Recognition of a PepSY domain-containing protein by a helical minibinder

A loop tryptophan stands out in the largely polar binding site of this target, a PepSY domain-containing protein from unclassified Betaproteobacteria. With a tyrosine and a valine, it offers a nonpolar patch on a surface rich in arginine and lysine.

Target sequence: MRKISLLAILLAALPAAAYDVNGVALGAHENEVKKRFPSIHCQELQWKSLAAERRCDDSKVAFGGAEVRITFYLKRNAVQAFDLRFDPKDIDRIAAFAKLRYGAPASETRDNIETAGKAARQIYKLLWEKGDEHAVLVAQPDKRRGTLSVSRGNFDEEIYRVR

Starting binder, 71 residues: MTLEEKAREYIKDEYEDDEELIEKYLKLLENPEVKKLIKDKVKKLKKIFDDDEDWAIEYIFKEYLPIFLQK

The two are predicted to dock like this:
Amino acid sequence: MRKISLLAILLAALPAAAYDVNGVALGAHENEVKKRFPSIHCQELQWKSLAAERRCDDSKVAFGGAEVRITFYLKRNAVQAFDLRFDPKDIDRIAAFAKLRYGAPASETRDNIETAGKAARQIYKLLWEKGDEHAVLVAQPDKRRGTLSVSRGNFDEEIYRVR
Amino acid sequence: MTLEEKAREYIKDEYEDDEELIEKYLKLLENPEVKKLIKDKVKKLKKIFDDDEDWAIEYIFKEYLPIFLQK
């Protein structure tokens, strides 16, 4: 018997998308998001955008043992980008988990920002890139939150542009 | 801290390096329609997001307020 099931298994074993949260990555459909995040709240965007039509949001989500808030942006029923927001006190835990999950970052920087009349501040940034997908982790100890953002193309430039 | 004070702090923290955008949002908070929207939406969003008021404020700025700047 020819193993048609093996061919199907091989198709199911295709590499996962480069960057995910709890098994949801770019290109996922809204139903997959809802399955993996049962308490998620989805709605149409209340403003015009070139990059997305809907958003799905959840709070108090676990990522790498830390509590995060998450937003997925969708267009034509497919995730175009997502953002995790977290307390900067969790940066070491989140960075370690992201490095374990996503692999070695393409860059890791600690930039010093000096502004007249203010104490110098350090911004910690990790960047991952694969194809047109990228993940960016940013944290600054004195800000209210850090972020991990995953998107493709110029989503970040287009999200607030009028369609 | 009042809701309005929290919203002003959110704007300054979120958009720290974009003084023009900070000014646009701070002016927007003077609009009575926006004040009512924030008050009403915070109550609803807290029920959805487990009383996370900081997230509710961010959600409002990210989702409900950009249309006022697109006009």

Every structure and outcome here is a prediction, with no measured affinity behind it.

In the starting model, the binder's fourth helix lies across target strand residues Q43, R55, D57, R69 and R85 and reaches the tryptophan, W47. Its first helix meets the basic target loop of K143, R144 and R145. Each step makes substitutions in the incumbent, the best design so far, and is judged against it.

Step 1. Y59T, E63H and Y64S alter the fourth helix. Binder Y59 lies against target Q43, R55 and D57, and both tyrosines hydrogen-bond to Q43. Binder E63 pairs with target R55 and hydrogen-bonds to W47 and the Q46 backbone. Predicted affinity decreases sharply. No reliable binding mode emerges, perhaps because so much of one polar network changes at once, and the blame cannot be divided.

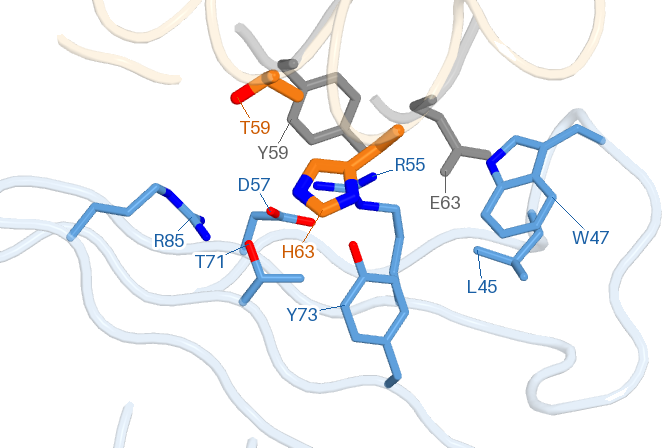
E63H and Y59T, laid onto the earlier pose near target W47, R55 and D57, with old side chains gray, new ones orange and target residues blue. Each close-up shows one of several predicted models, with close polar atoms joined by dashes; some don't hold up in repeat predictions, and the text doesn't count them.

Step 2. D52N changes a binder loop aspartate that forms a salt bridge with target R69, and Y59R replaces the ring over target Q43, R55 and D57. The variant is far inferior by the score and cannot be placed with confidence. An arginine might pair with D57, but it could also repel R55, while asparagine gives up the charge that complements R69.

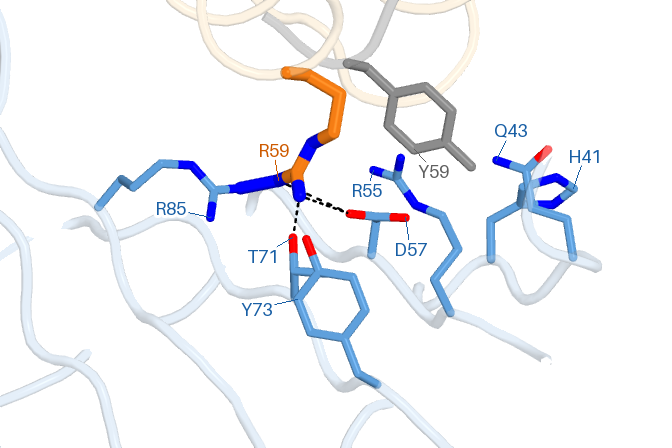
Y59R with target Q43, R55 and D57.

Step 3. W55Q exchanges a fourth-helix tryptophan that rests on target D57 and R69. The substitution is expected to hurt, and the binder's position becomes uncertain. In this design the broad indole probably supplies packing that a flexible amide cannot match.

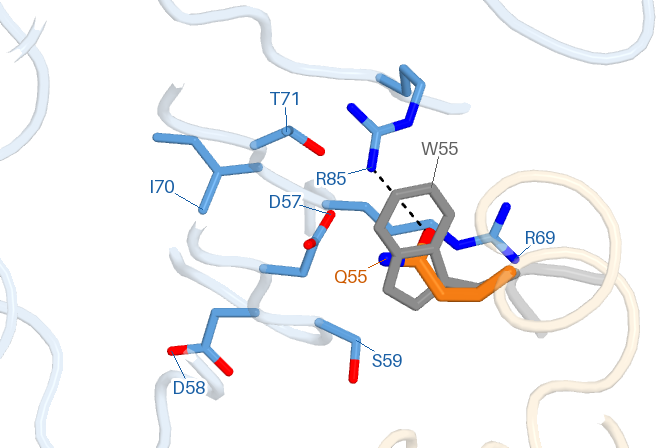
W55Q beside target D57, S59 and R69.

Step 4. F49L alters a third-helix residue lying against target H41 and D57, while K62V alters a fourth-helix residue whose backbone hydrogen-bonds to target W47. The modelled interface deteriorates severely, leaving no dependable contacts to inspect. Leucine lacks a flat aromatic face and valine is a poorer helix former than lysine, so either could contribute.

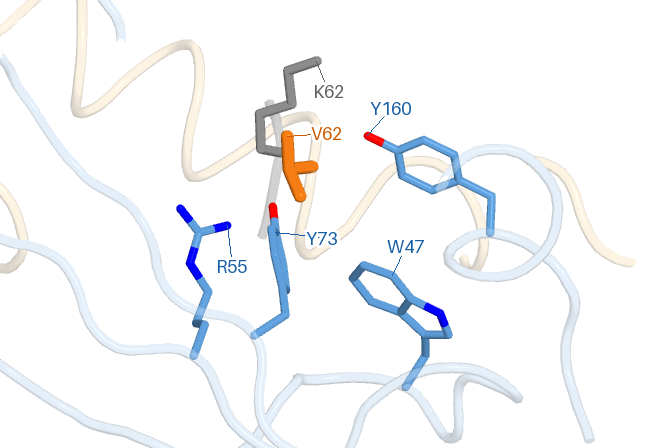
K62V near target W47, R55, Y73 and Y160.

Step 5. Y64R replaces the fourth-helix tyrosine that hydrogen-bonds to target Q43 and leans on Q46. Predicted affinity decreases. The arginine meets target Y160 instead, and binder K62 gains a salt bridge to target D83 while binder E14 loses its own to target R145. The binder seems to shift, and its new contacts apparently fail to repay the old.

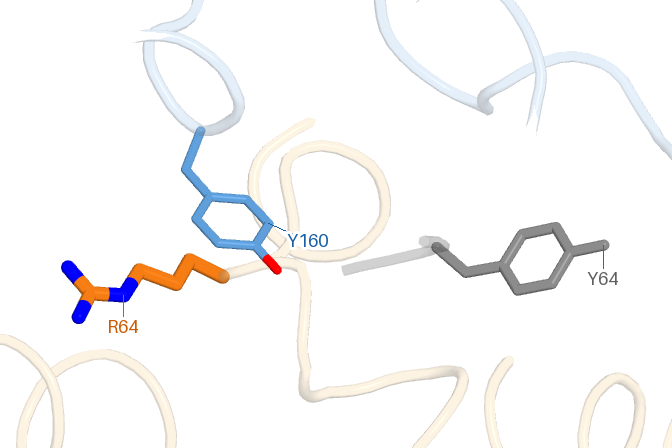
Y64R and target Y160, with the old binder laid onto the new pose.

Step 6. E9I, K62F and Y64H are made together. In the first helix, binder E9 only grazes target R144; in the fourth, the K62 backbone bonds to target W47 and Y64 to target Q43. This set is expected to hurt greatly, and it yields no trustworthy complex. Losing Y64 is a plausible cause given step 5, though the other substitutions may share responsibility.

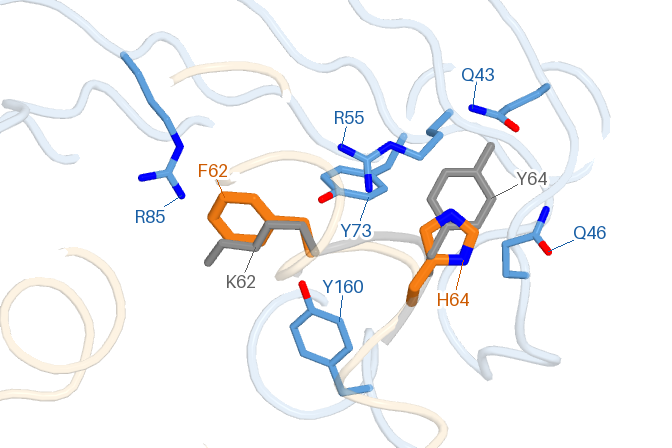
K62F and Y64H among target Q43, Q46, R55 and Y160.

Step 7. E63Y replaces the glutamate that pairs with target R55 and fits against the target's L45 to W47 loop. By the score, the result is far inferior. With no credible pose, the reason is an inference: a bulky ring may not fit where a slender polar chain makes closely spaced hydrogen bonds.

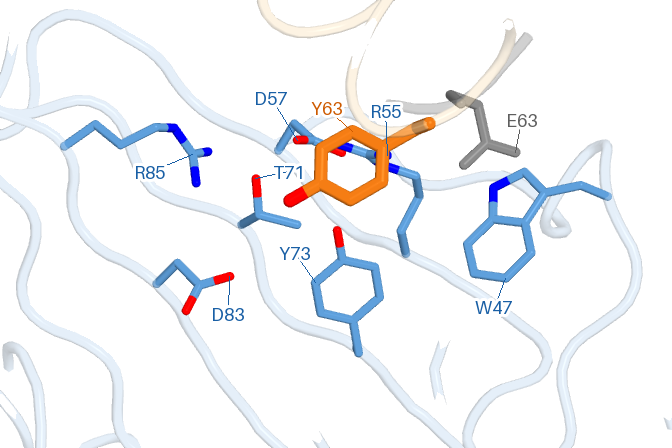
E63Y, laid onto the earlier pose, with target W47, R55 and Y73.

Step 8. Y10F removes the hydroxyl from a first-helix ring that rests on target R145, and I67V shortens a fourth-helix side chain in glancing contact with target Q46 and W47. Predicted affinity increases, and both substitutions enter the incumbent. Binder F10 only brushes target R144, V67 remains peripheral, and binder E58 and P66 lose their packing against target R85 and Y160, respectively. The contacts do not explain the gain.

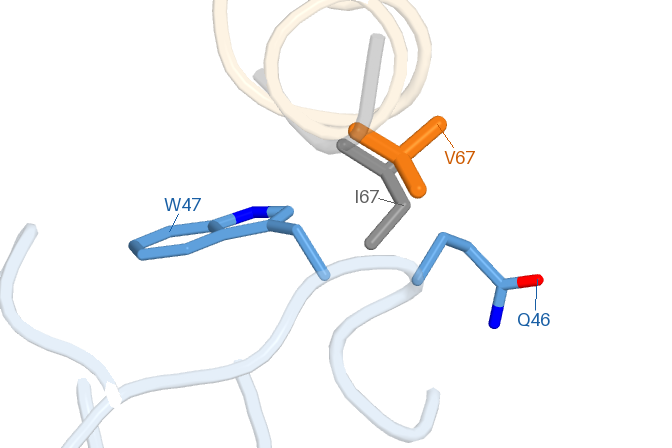
I67V beside target Q46 and W47.

Step 9. W55Y and Y59R change the two fourth-helix rings that meet target D57, while Q70K changes a residue in the binder's tail that hydrogen-bonds to the target K48 backbone. The modelled interface deteriorates badly, and no convincing arrangement is found. Y59R is shared with step 2 and is a natural suspect, although neither step isolates it.

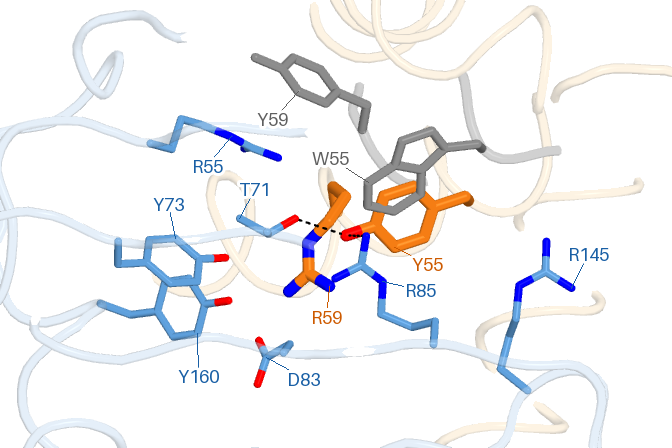
W55Y and Y59R with target R55, Y73, R85 and R145.

Step 10. Y59S puts a small alcohol in place of the phenol that bonds to target Q43 and covers R55 and D57. A large decrease in predicted affinity follows, with the binding mode unresolved. Serine keeps a hydroxyl, but is probably too short to reach Q43 or cover the same surface.

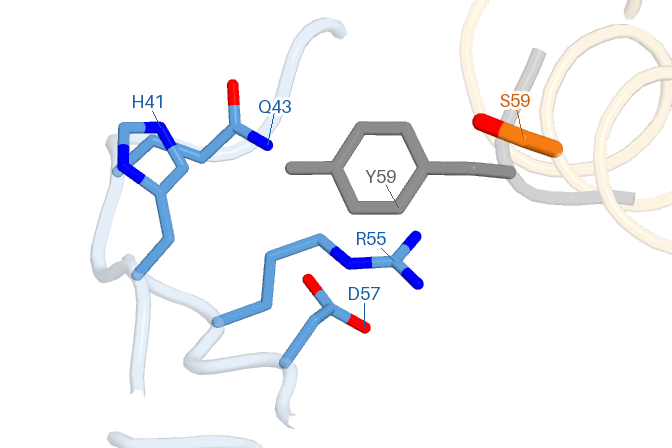
Y59S with target H41, Q43, R55 and D57.

Step 11. W55A reduces the indole lying on target D57 and R69 to a methyl group. The design is markedly inferior by the score and has no well-defined placement. As in step 3, removing this packing appears costly when nothing else changes.

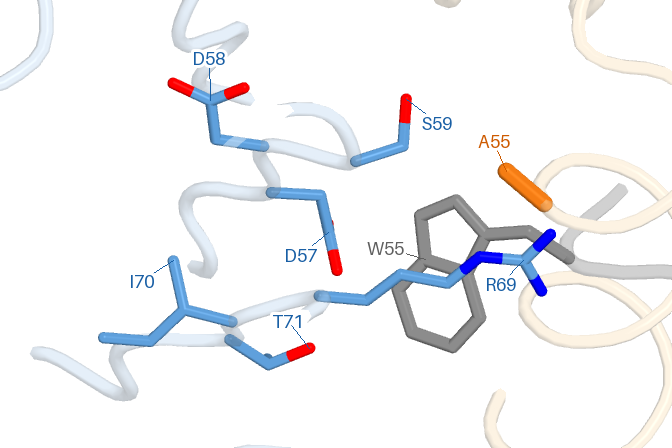
W55A near target D57, S59 and R69.

Step 12. Y59W offers a larger aromatic group where the tyrosine contacts target Q43, R55 and D57. It is expected to hurt considerably, and the model settles on no reliable complex. Aromatic character alone seems insufficient, since tryptophan has a different outline and lacks the phenolic hydroxyl.

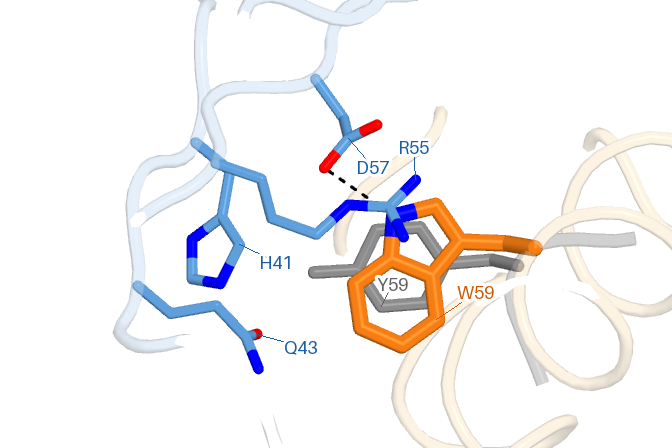
Y59W among target H41, Q43, R55 and D57.

Step 13. Y59P places proline within the fourth helix, at the same contact with target Q43, R55 and D57. Predicted affinity decreases steeply, and the docking is indeterminate. Besides losing the tyrosine's interactions, proline lacks a backbone amide hydrogen and may distort the helix.

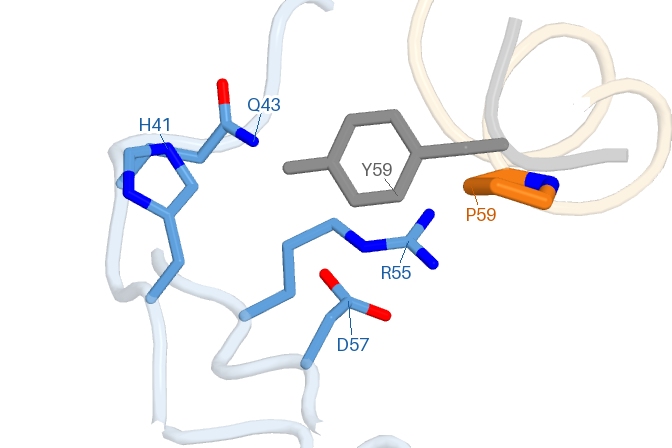
Y59P beside target H41, Q43, R55 and D57.

Step 14. Q70M replaces the tail glutamine that hydrogen-bonds to the target K48 backbone. The modelled interface improves, and M70 is carried forward. Methionine settles against target W47, Y160 and V162, while binder E58 and P66 regain the packing lost in step 8. A flexible nonpolar chain probably earns more by covering this patch than glutamine does from a hydrogen bond in competition with water.

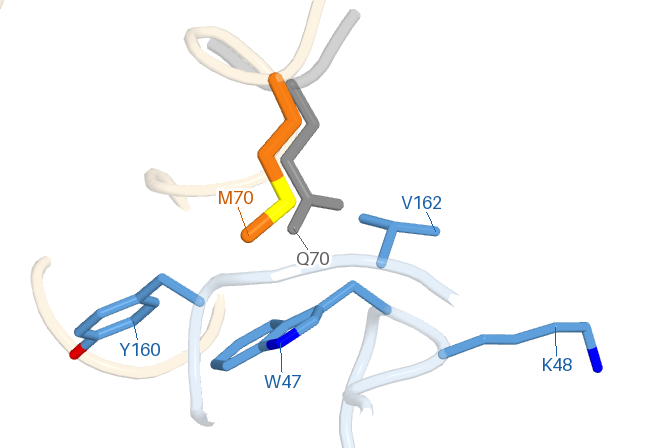
Q70M with target W47, K48, Y160 and V162.

Step 15. F49L and D52L put leucines in place of the ring against target H41 and D57 and the carboxylate paired with target R69. The pair is far inferior by the score, and its contacts cannot be assigned reliably. F49L also appears in step 4, but loss of the salt bridge could matter as much.

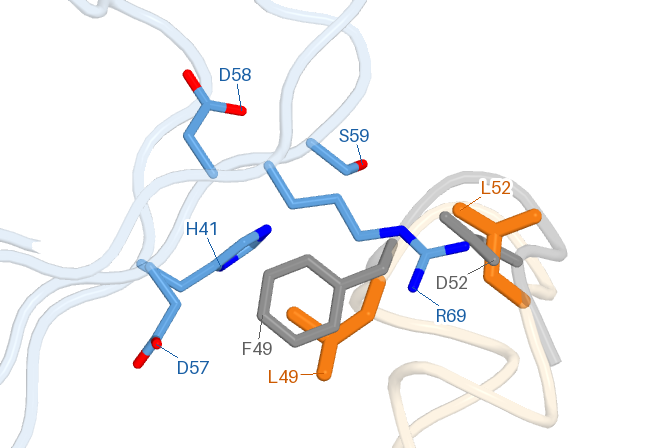
F49L and D52L near target H41, D57 and R69.

Step 16. R8K, D50R and W55A are combined. Binder R8, in the first helix, has no lasting target contact; loop residue D50 holds target K60 through a salt bridge and a backbone hydrogen bond; and W55 rests on target D57 and R69. Predicted affinity increases, and all three join the incumbent. Binder R50 keeps the backbone bond to K60, pairs with target D58, and hydrogen-bonds to target S39 and the S59 backbone. Binder F49 trades target H41 for D58 and S59, while A55 scarcely reaches the target. Since W55A alone is so damaging in step 11, context evidently matters. The arginine's network may compensate, perhaps helped by the room alanine leaves, but no substitution can be credited separately.

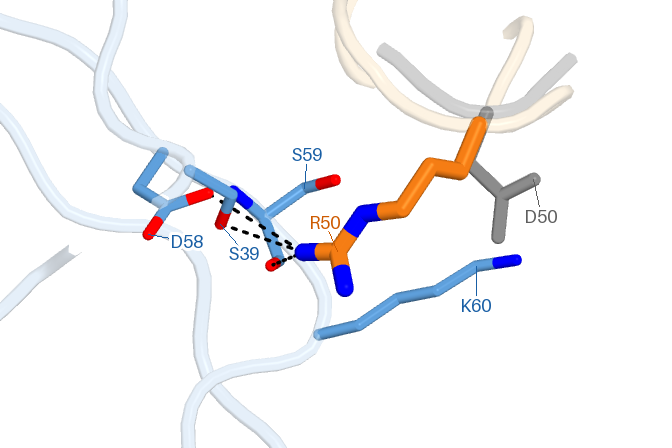
D50R with target S39, D58, S59 and K60.

Step 17. R50D reverses the loop substitution that engages target S39, D58, S59 and K60. With it come E63Q, at the glutamate paired with target R55, and P66I, at a fourth-helix proline touching target Y160. Predicted affinity is essentially unchanged, so the incumbent stays. Binder D50 pairs with target K60 again, Q63 keeps its packing and hydrogen-bonds to target Q43 and the E44 backbone, and I66 covers target W47 and Y160. Gains and losses may cancel. In this combination, neither R50 nor a charge at position 63 is indispensable, even with A55 present.

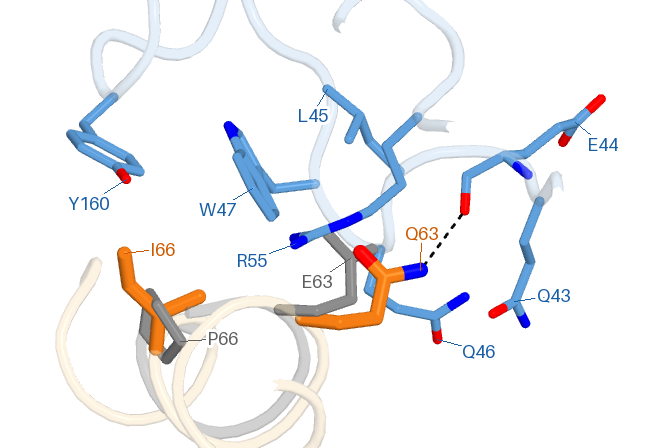
E63Q and P66I among target Q43, E44, W47, R55 and Y160.

The best design is that of step 16, which carries R8K, Y10F, D50R, W55A, I67V and Q70M. It is far superior to the start by the score, and its interface is modelled with confidence.

Final sequence: MTLEEKAKEFIKDEYEDDEELIEKYLKLLENPEVKKLIKDKVKKLKKIFRDDEDAAIEYIFKEYLPVFLMK

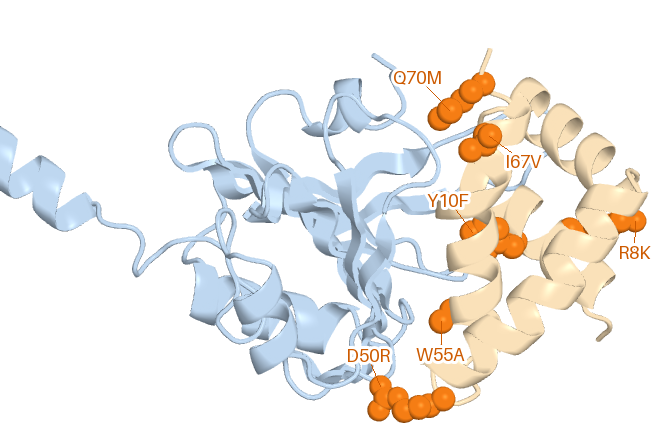
The whole final complex, with the target pale blue, the binder pale orange and side chains that differ from the start as orange spheres.

The predictions favor a binder whose fourth helix presents tyrosines at 59 and 64, both hydrogen-bonded to target Q43. Position 59 appears especially strict, as every variant that replaces it fares much worse. Position 63 suits a slender polar side chain against target L45, Q46 and R55: glutamate or, in one combination, glutamine. At 70, a flexible nonpolar residue covering target W47, Y160 and V162 gives the only gain traced to a single substitution.

Around this core, the favored model meets the target's basic residues with acids: binder E16 and D17 with R121, D52 with R69, and E58 with R85 and R145. Most of these pairs are untested. It also keeps binder F49 against target D57 to S59 and offers R50 to target D58. The predictions argue against replacing either central tyrosine, putting a ring at 63, or shrinking binder W55 without compensating changes elsewhere.